# Designing a minibinder against a bacterial cupin

The target is a bacterial cupin type-2 domain-containing protein, possibly one domain of a longer chain. Its binding site consists mostly of loops, with a short helical stretch.

Target sequence: MSSKEITHHRWSDIPRETVSHMIDRKIITGDGIMIAQIFLKQGAIVPRHQHHNEQVTYILEGRLRFFLGEDETRVVDVGAGEVLHIPAWAWHKAEALEDTLDVDVFSPPRQDWLDKTDDYLRQGNR

Starting design, a 74-residue minibinder: PLSPEERERREIRRELNAIVIEYLRGVLREVRAEVAAFREAHPGDHEGARALQAEGYRRVDREAQALFSEVEEI

Folding the sequences together gives this model.
């Protein structure tokens, strides 16, 4: 879709993609930014990874435990109403402590999500 | 429990990772510049601009995978 046109979206109209048996997502993307809703069942794992996209994570419901840094020694719990800013290339891992509704914003958009080549996320949940 | 040798390799990997990241930031800037130039030259071709951008981000992902894998082998 053209980057010049203003568009209005309702999350209820956005297809819900099953990523794994514990993680679903909905994606809205523009040319320079992506916003997504991530639905995580309690116990879901987002494996340790890094990416070129700067990320803001805003938890609407539930609670995620993040393990930050290359050695994962910094642990931060992010609950409803709270925000975590993840700079480009910063290592992070997450575990859902409860059923969680997570809103992620990425700049630039996650091309691997659009192409469905994000195998690490699809393989990491048990 | 890291030996001196293991600690030295970990430090080397960290330094190489930083170099790789700076290189990839440069590739990303190049991709953004290429897309911007395309948009200026072809302002009505939104589909072409999106395709060029998608290919550019795929390049960054491919190069990152290759380079970080090489660092891990050290």
């Amino acid at each position: 879709m053209s980057s010049k046109e203003i568009t209005h979206h309702r999350w209820s109209d956005i297809p819900r993609e099953t990523v794994s048996h514990m993680i679903d997502r909905k994606i809205i993307t523009g040319d320079g930014i992506m916003i997504a809703q991530i639905f995580l069942k309690q116990g879901a794992i987002v494996p340790r990874h890094q990416h070129h996209n700067e990320q803001v994570t805003y938890i609407l419901e539930g609670r995620l435990r993040f393990f930050l840094g290359e050695d994962e020694t910094r642990v931060v719990d992010v609950g409803a109403g709270e925000v975590l800013h993840i700079p480009a290339w910063a290592w992070h891992k997450a575990e859902a402590l409860e059923d969680t509704l997570d809103v992620d914003v990425f700049s630039p958009p996650r091309q691997d999500w659009l192409d469905k080549t994000d195998d690490y996320l699809r393989q990491g949940n048990r | 429990p890291l030996s001196p040798e293991e600690r030295e390799r970990r430090e080397i990997r960290r330094e190489l990772n930083a170099i790789v990241i700076e290189y990839l930031r440069g590739v990303l800037r190049e991709v953004r510049a290429e897309v911007a130039a395309f948009r200026e030259a072809h302002p009505g071709d939104h589909e072409g601009a999106r395709a060029l951008q998608a290919e550019g981000y795929r390049r960054v992902d491919r190069e990152a995978q290759a380079l970080f894998s090489e660092v891990e082998e050290i």

The binder's two helices lie against target Trp89, and the second also covers target Gln50, His52, Pro108 and Gln111. The target's Asp31, Asp112 and Asp115 add negative charge to the site. All structures and changes in binding here are computed by a model, not measured. Each candidate mutates the working design, meaning the best binder so far.

1. True or false: Asp61 to Gln would cost the binder some binding. True, predicted binding falls. On the second helix, Asp61 sits near the like-charged target Asp112, whereas Gln rests against that residue without the repulsion. Removing a charge conflict usually helps, so the longer side chain may fit poorly here.

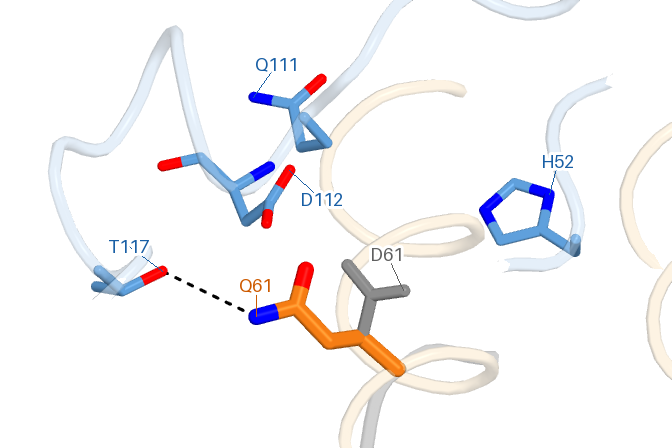
Asp61 to Gln, with the old side chain gray, the new one orange, and target His52, Gln111, Asp112 and Thr117 blue. The close-ups each come from a single predicted structure, whose polar contacts are dashed; the description keeps to bonds found in a majority of the models.

2. Does the Tyr57 to His candidate outperform the working design? Yes, it is predicted to bind better, and the mutation is kept. Tyr57, on the second helix, lies against target Pro108 and Gln111. His preserves both contacts and adds target His52, suggesting that the smaller ring nestles more closely among these residues.

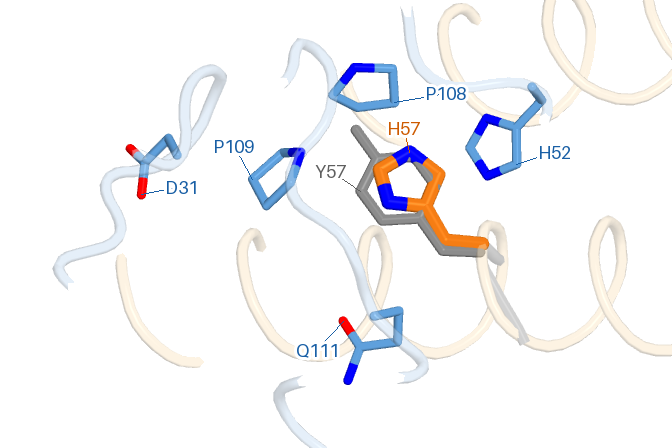
Tyr57 to His, with target His52, Pro108 and Gln111.

3. With Ile21 to Gln, His46 to Pro, His57 to Tyr and Gln65 to Arg, would the complex be more or less stable? Less stable, the model says. Gln21 stays against target Trp89 and adds hydrogen bonds to its backbone and to target Gln50. Pro46 trades target Ser2, Ser3 and Lys4 for Met1, Tyr57 gives up target His52, and position 65 has no lasting contact either way. Undoing His57 probably contributes, though the others may too.

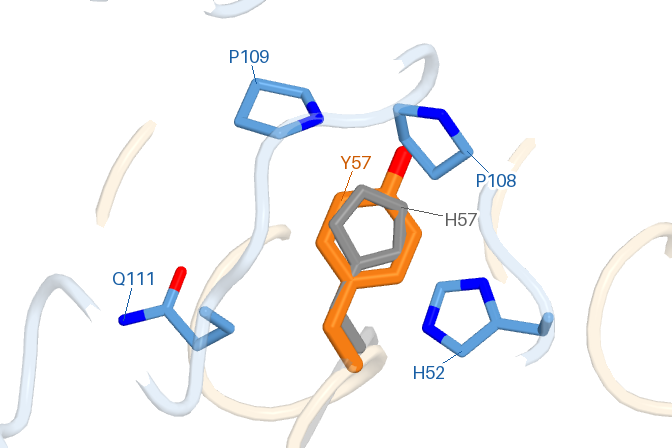
His57 to Tyr, with target His52, Pro108 and Gln111.

4. Where does a candidate with Arg25 to Val, Leu28 to Pro, Pro43 to Ala and Phe68 to Leu land? Far below the working design in predicted binding, with no reliable placement on the target. Beforehand, Arg25 grazes target Ala88 and Trp89, Leu28 grazes target His52, and Phe68 rests on target Gln50 and Trp89; Pro43, in the loop, has no steady partner. A proline inside the first helix and the lost aromatic ring are both plausible causes.

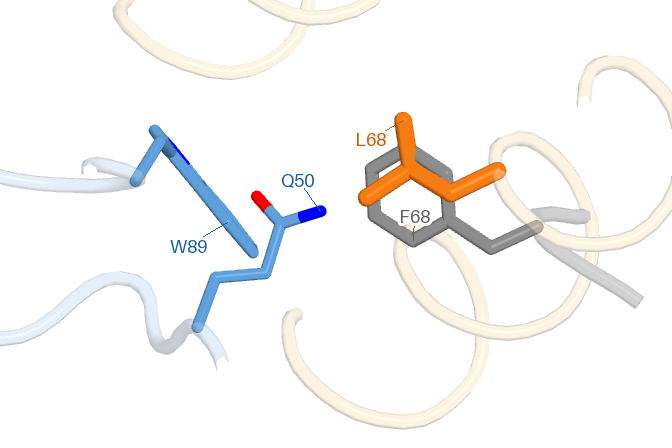
Phe68 to Leu, with target Gln50 and Trp89.

5. True or false: Arg14 to Lys would weaken binding. False; predicted binding is retained, and the working design stays as it is. Both positive side chains only brush target Glu70 from the first helix, so little changes at the interface.

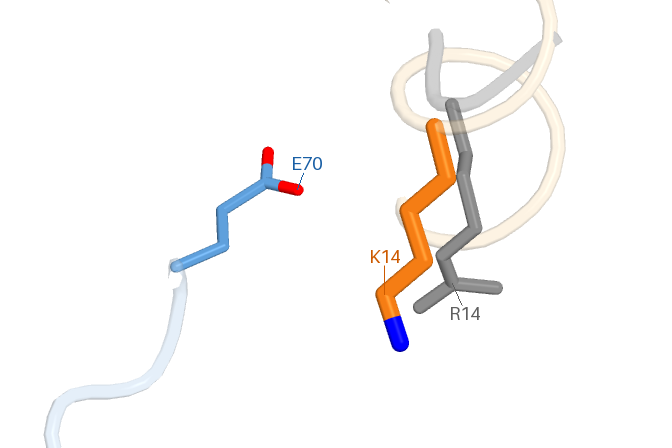
Arg14 to Lys, with target Glu70.

6. Does Asp61 to Pro outperform the working design? No, it is predicted to bind far worse. Pro escapes the repulsion from target Asp112 but only skims target His52. The binder shifts, separating its His46 from target Ser3 and its Phe68 from target Gln50. Proline cannot donate a backbone hydrogen bond and probably distorts the second helix.

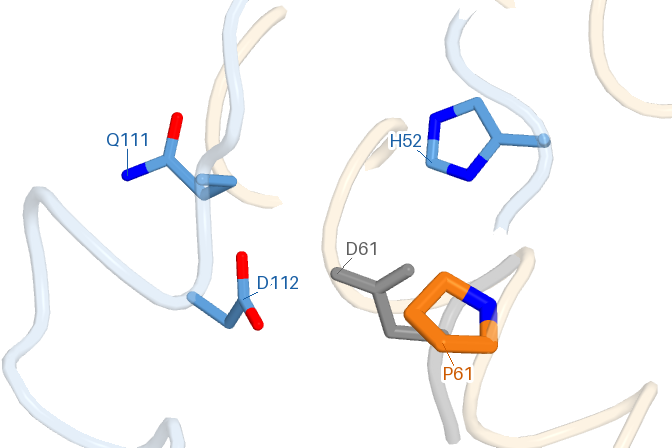
Asp61 to Pro, with target His52, Gln111 and Asp112.

7. If Arg25 to Asn went into the binder, would the complex be more or less stable? More stable by prediction, so Asn25 joins His57 in the working design. From the first helix, the long Arg makes only glancing contact with target Ala88 and Trp89. The shorter Asn forms a hydrogen bond to that tryptophan, which likely accounts for the gain.

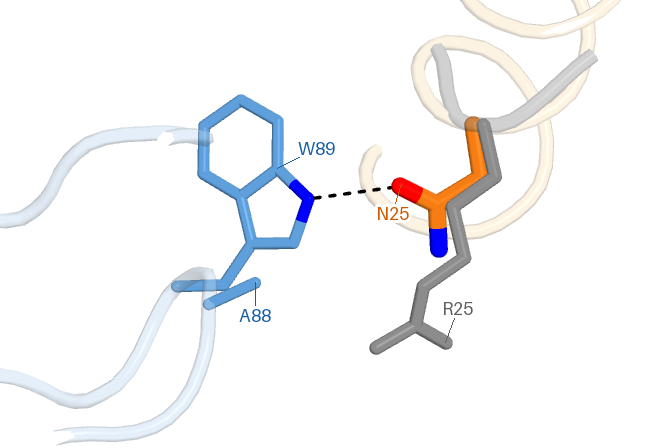
Arg25 to Asn, with target Ala88 and Trp89.

8. Where does Leu24 to Trp land relative to the working design? Below it in computed binding. Either side chain meets target Trp89 from the first helix. Elsewhere, binder Arg39 and Glu72 gain salt bridges to target Asp31 and Arg48 respectively, and binder Asp61 gains a hydrogen bond to target His52. These contacts do not explain the decline.

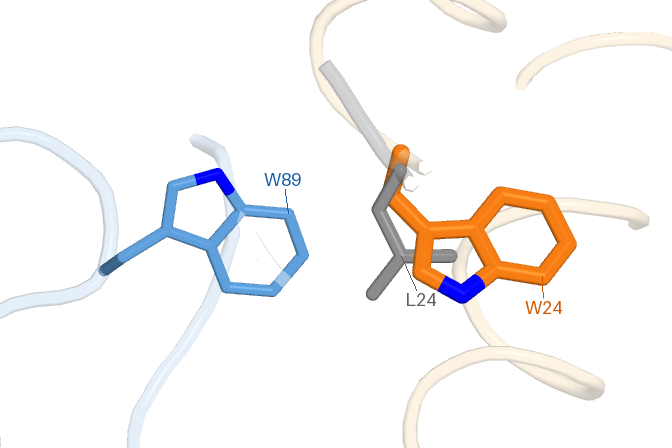
Leu24 to Trp, with target Trp89.

9. True or false: Leu24 to Val, Gln53 to His, His57 to Gln and Asp61 to Tyr would together cost binding. True, the predicted loss is large, and the bound arrangement becomes uncertain. The mutations replace Leu24 on target Trp89, Gln53 with its hydrogen bond to the target's Asp31 backbone, and His57 among target His52, Pro108 and Gln111. Disturbing so much may outweigh any relief of repulsion near target Asp112.

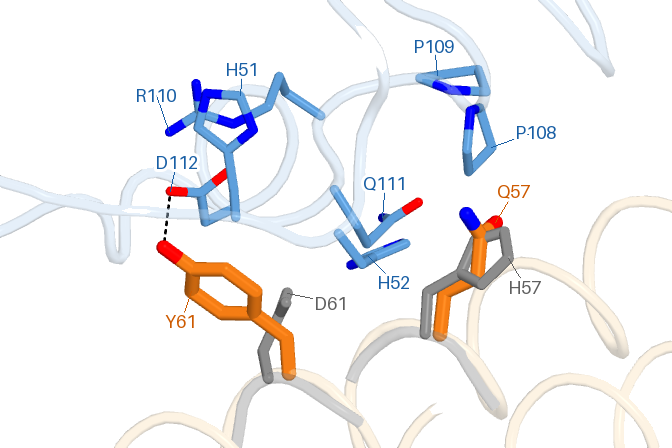
His57 to Gln and Asp61 to Tyr, with target His52, Pro108, Gln111 and Asp112.

10. Does combining Leu28 to Lys, Arg39 to Ala, Arg58 to Leu and Phe68 to Leu beat the working design? No, it is expected to bind far worse, and the model cannot place it with confidence. In the working design, Leu28 leans on target His52, Arg39 grazes target Asp31, Arg58 forms a salt bridge with target Asp115, and Phe68 covers target Gln50 and Trp89. Lost packing and lost charge pairing could both matter.

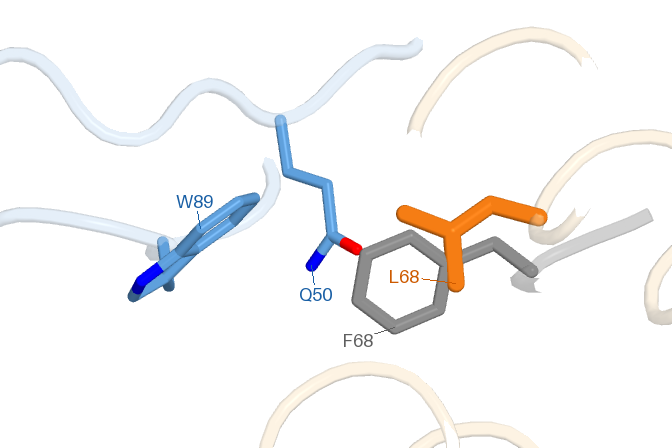
Phe68 to Leu, with target Gln50 and Trp89.

11. Would Asn17 to Tyr, Ile21 to Met, Ala64 to Val and Phe68 to Leu make the complex more or less stable? Far less stable in the model, with no dependable binding position. Asn17 originally hydrogen-bonds to target Glu70, while the other three surround target Trp89. Reshaping them together may spoil the fit around that ring, but no single mutation can be blamed.

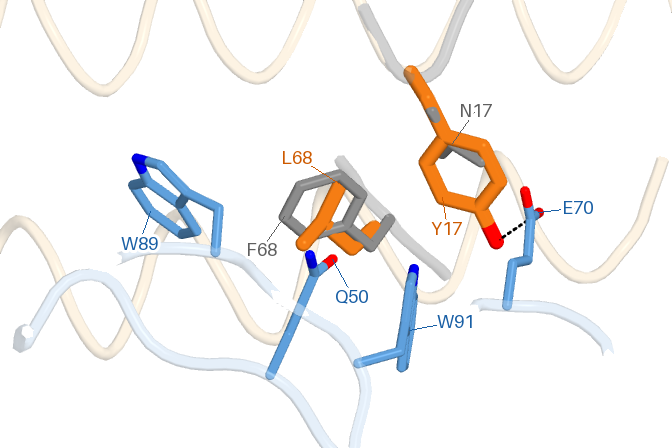
Asn17 to Tyr and Phe68 to Leu, with target Gln50, Glu70, Trp89 and Trp91.

12. Where does Asp61 to Asn land? On par with the working design in predicted binding, so it is not adopted here. Asn removes the negative charge and lightly touches target His52, Gln111 and Asp112, while binder Glu72 gains a salt bridge to target Arg48. Since Gln does worse and Asn does not, size may matter more than charge at this position.

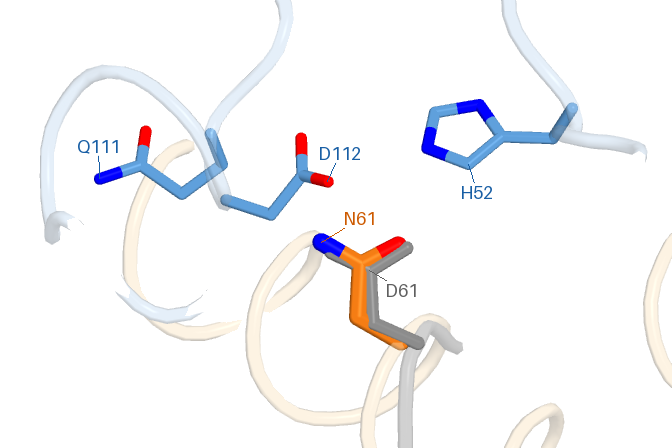
Asp61 to Asn, with target His52, Gln111 and Asp112.

13. True or false: Arg14 to Lys, Arg50 to Met, Asp61 to Asn and Glu70 to Arg would cost binding. False; predicted binding improves, and all four are carried forward. Met50 stays against target Asp31 without the old salt bridge, Lys14 now brushes target Glu70, and Asn61 lifts the repulsion from target Asp112. Binder position 70 has no steady contact before or after. Elsewhere, binder His46 gains a hydrogen bond to target Asp31, Val60 reaches target Trp89, and Glu72 pairs with target Arg48. Lys14 and Asn61 each make little difference alone, so the gain may come from the other two or from the combination.

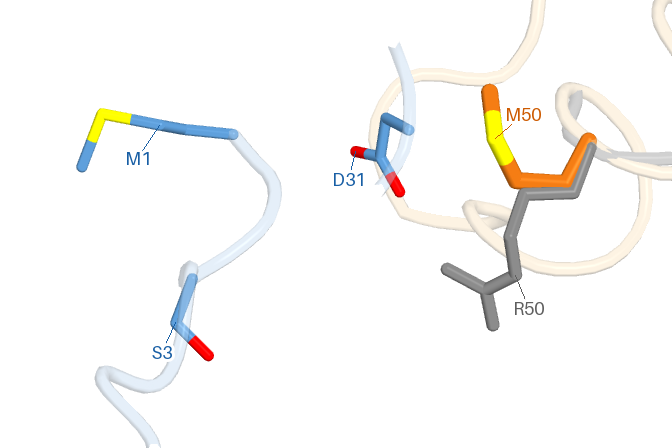
Arg50 to Met, with target Met1, Ser3 and Asp31.

14. Does Ala54 to Leu outperform the working design? No, its modelled binding is far weaker. Ala54, on the second helix, scarcely reaches target Gln111. Leu presses against it, and binder Arg58 adds packing on target Asp115. The added contacts do not explain the loss, though a larger side chain could crowd this spot.

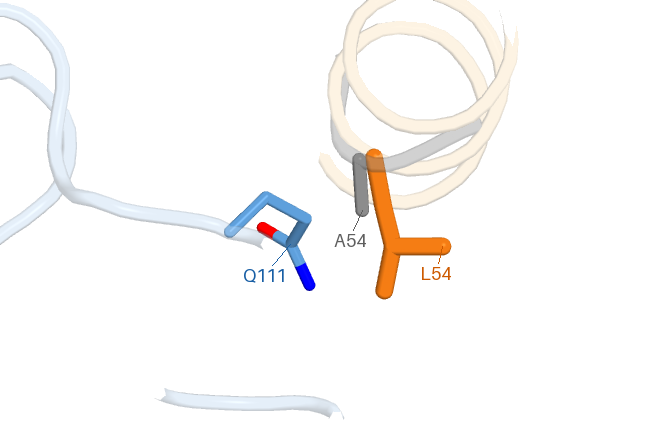
Ala54 to Leu, with target Gln111.

15. With Lys14 to Arg, Gln53 to Arg, Ala54 to Ser and Val60 to Trp, would the complex be more or less stable? Far less stable by prediction, and no trustworthy bound structure emerges. Lys14 and Ala54 make only faint contacts beforehand, but Gln53 bonds to the target's Asp31 backbone and Val60 sits against target His52 and Trp89. The bulkier replacements at 53 and 60 are the likelier causes, though neither is tested alone.

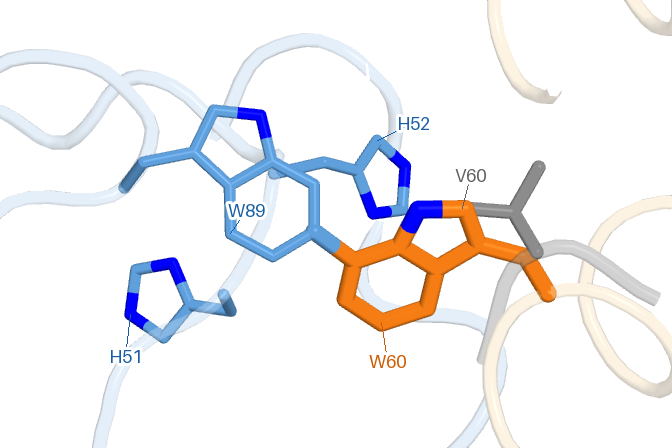
Val60 to Trp, with target His51, His52 and Trp89.

16. Where does Gln53 to Tyr land relative to the working design? Below it in predicted binding. The second helix loses its hydrogen bond to the target's Asp31 backbone, and Tyr merely skims target Asp31 and Pro108. Binder Val60 also leaves target Trp89, although Arg58 gains packing on target Asp115. The rigid ring apparently cannot stand in for the flexible amide.

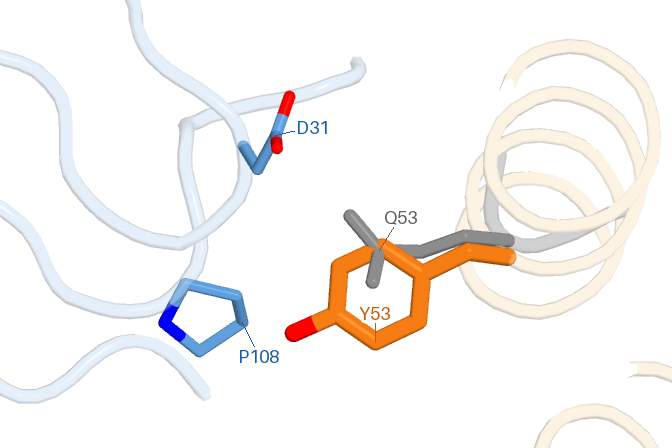
Gln53 to Tyr, with target Asp31 and Pro108.

17. True or false: Lys14 to Glu, Ile21 to Leu, His57 to Asn and Phe68 to Tyr would weaken binding. True, predicted binding drops sharply, leaving the binder's position in doubt. Glu14 could repel target Glu70, which Lys14 brushes. The other mutations alter two partners of target Trp89 and remove the ring lying among target His52, Pro108 and Gln111. Their effects cannot be separated.

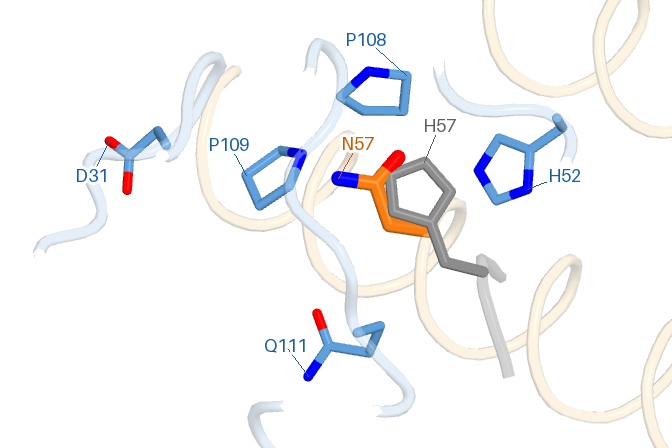
His57 to Asn, with target His52, Pro108 and Gln111.

18. Does Arg39 to Lys outperform the working design? No, they are predicted to perform alike, and Arg39 stays. From the first helix, Arg only just reaches target Asp31. Lys has no lasting contact, while binder His46 gains packing on that aspartate. Position 39 seems to contribute little in this design.

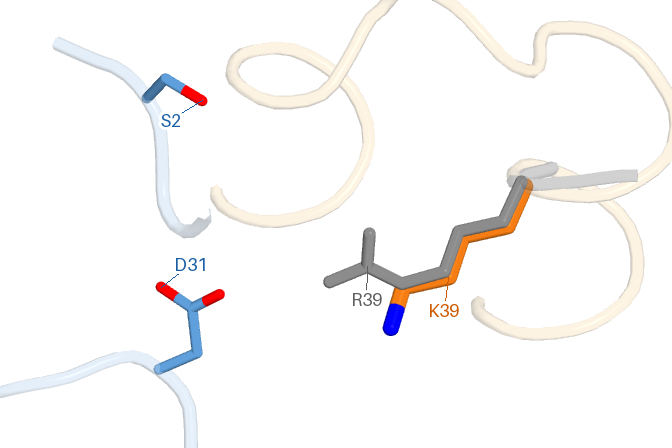
Arg39 to Lys, with target Ser2 and Asp31.

19. If Leu24 to His went into the binder, would the complex be more or less stable? Far less stable, the model predicts. His still lies against target Trp89, but the binder shifts and its Val60 loses that tryptophan. With Trp also doing worse here, the position appears to suit a medium-sized aliphatic side chain better than a ring, especially a polar one.

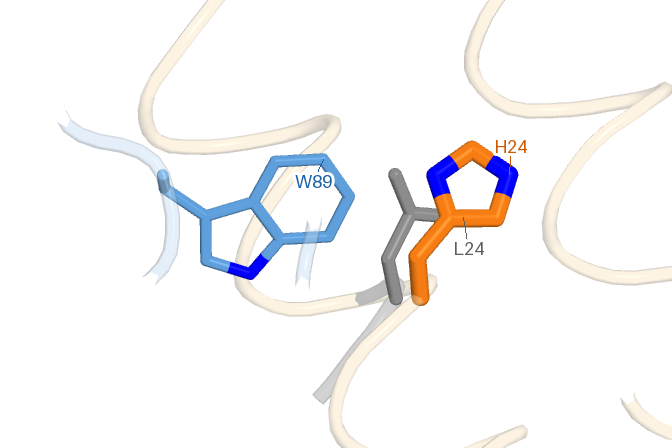
Leu24 to His, with target Trp89.

The best design overall is candidate 13, predicted to bind far better than the start, with a confidently modelled interface. It carries Arg14 to Lys, Arg25 to Asn, Arg50 to Met, Tyr57 to His, Asp61 to Asn and Glu70 to Arg.

Final sequence: PLSPEERERREIRKELNAIVIEYLNGVLREVRAEVAAFREAHPGDHEGAMALQAEGHRRVNREAQALFSRVEEI

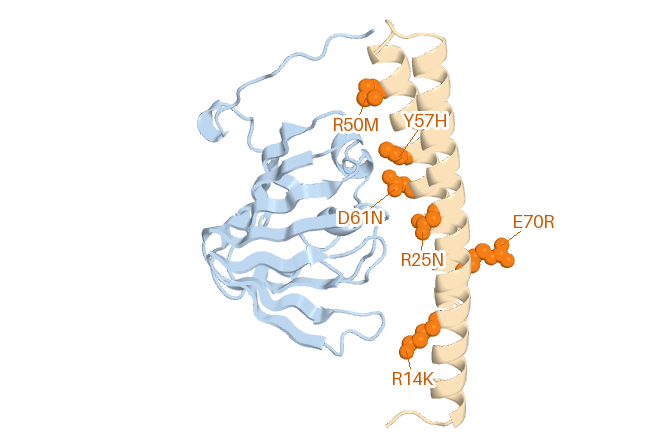
The final complex, with the target pale blue, the binder pale orange and side chains that differ from the start as orange spheres.

What does this target want from a binder? The predictions favor a close hydrophobic fit around target Trp89, supplied by binder Ile21, Leu24, Val60, Ala64 and Phe68, with a hydrogen bond from the short, polar Asn25. They also favor a compact His57 ring among target His52, Pro108 and Gln111, with binder Leu28 and Val60 also resting on the target histidine. Single mutations support Leu24, Asn25 and His57; the case for the others rests on contacts and combined mutations.

Around this core, the modelled interface is largely polar. At target Asp31, binder Gln53 bonds to the backbone, His46 adds a hydrogen bond and Met50 supplies packing. Binder Asn17 bonds to target Glu70, while binder Arg10, Arg58 and Glu72 form salt bridges with target Asp71, Asp115 and Arg48 respectively.

The predictions favor keeping binder position 54 small and position 61 as Asp or Asn. They argue against rings at 24 and 53, proline in the middle of a helix, and replacing several core side chains at once. Extra contacts alone are a poor guide, since candidates can gain them and still lose predicted binding.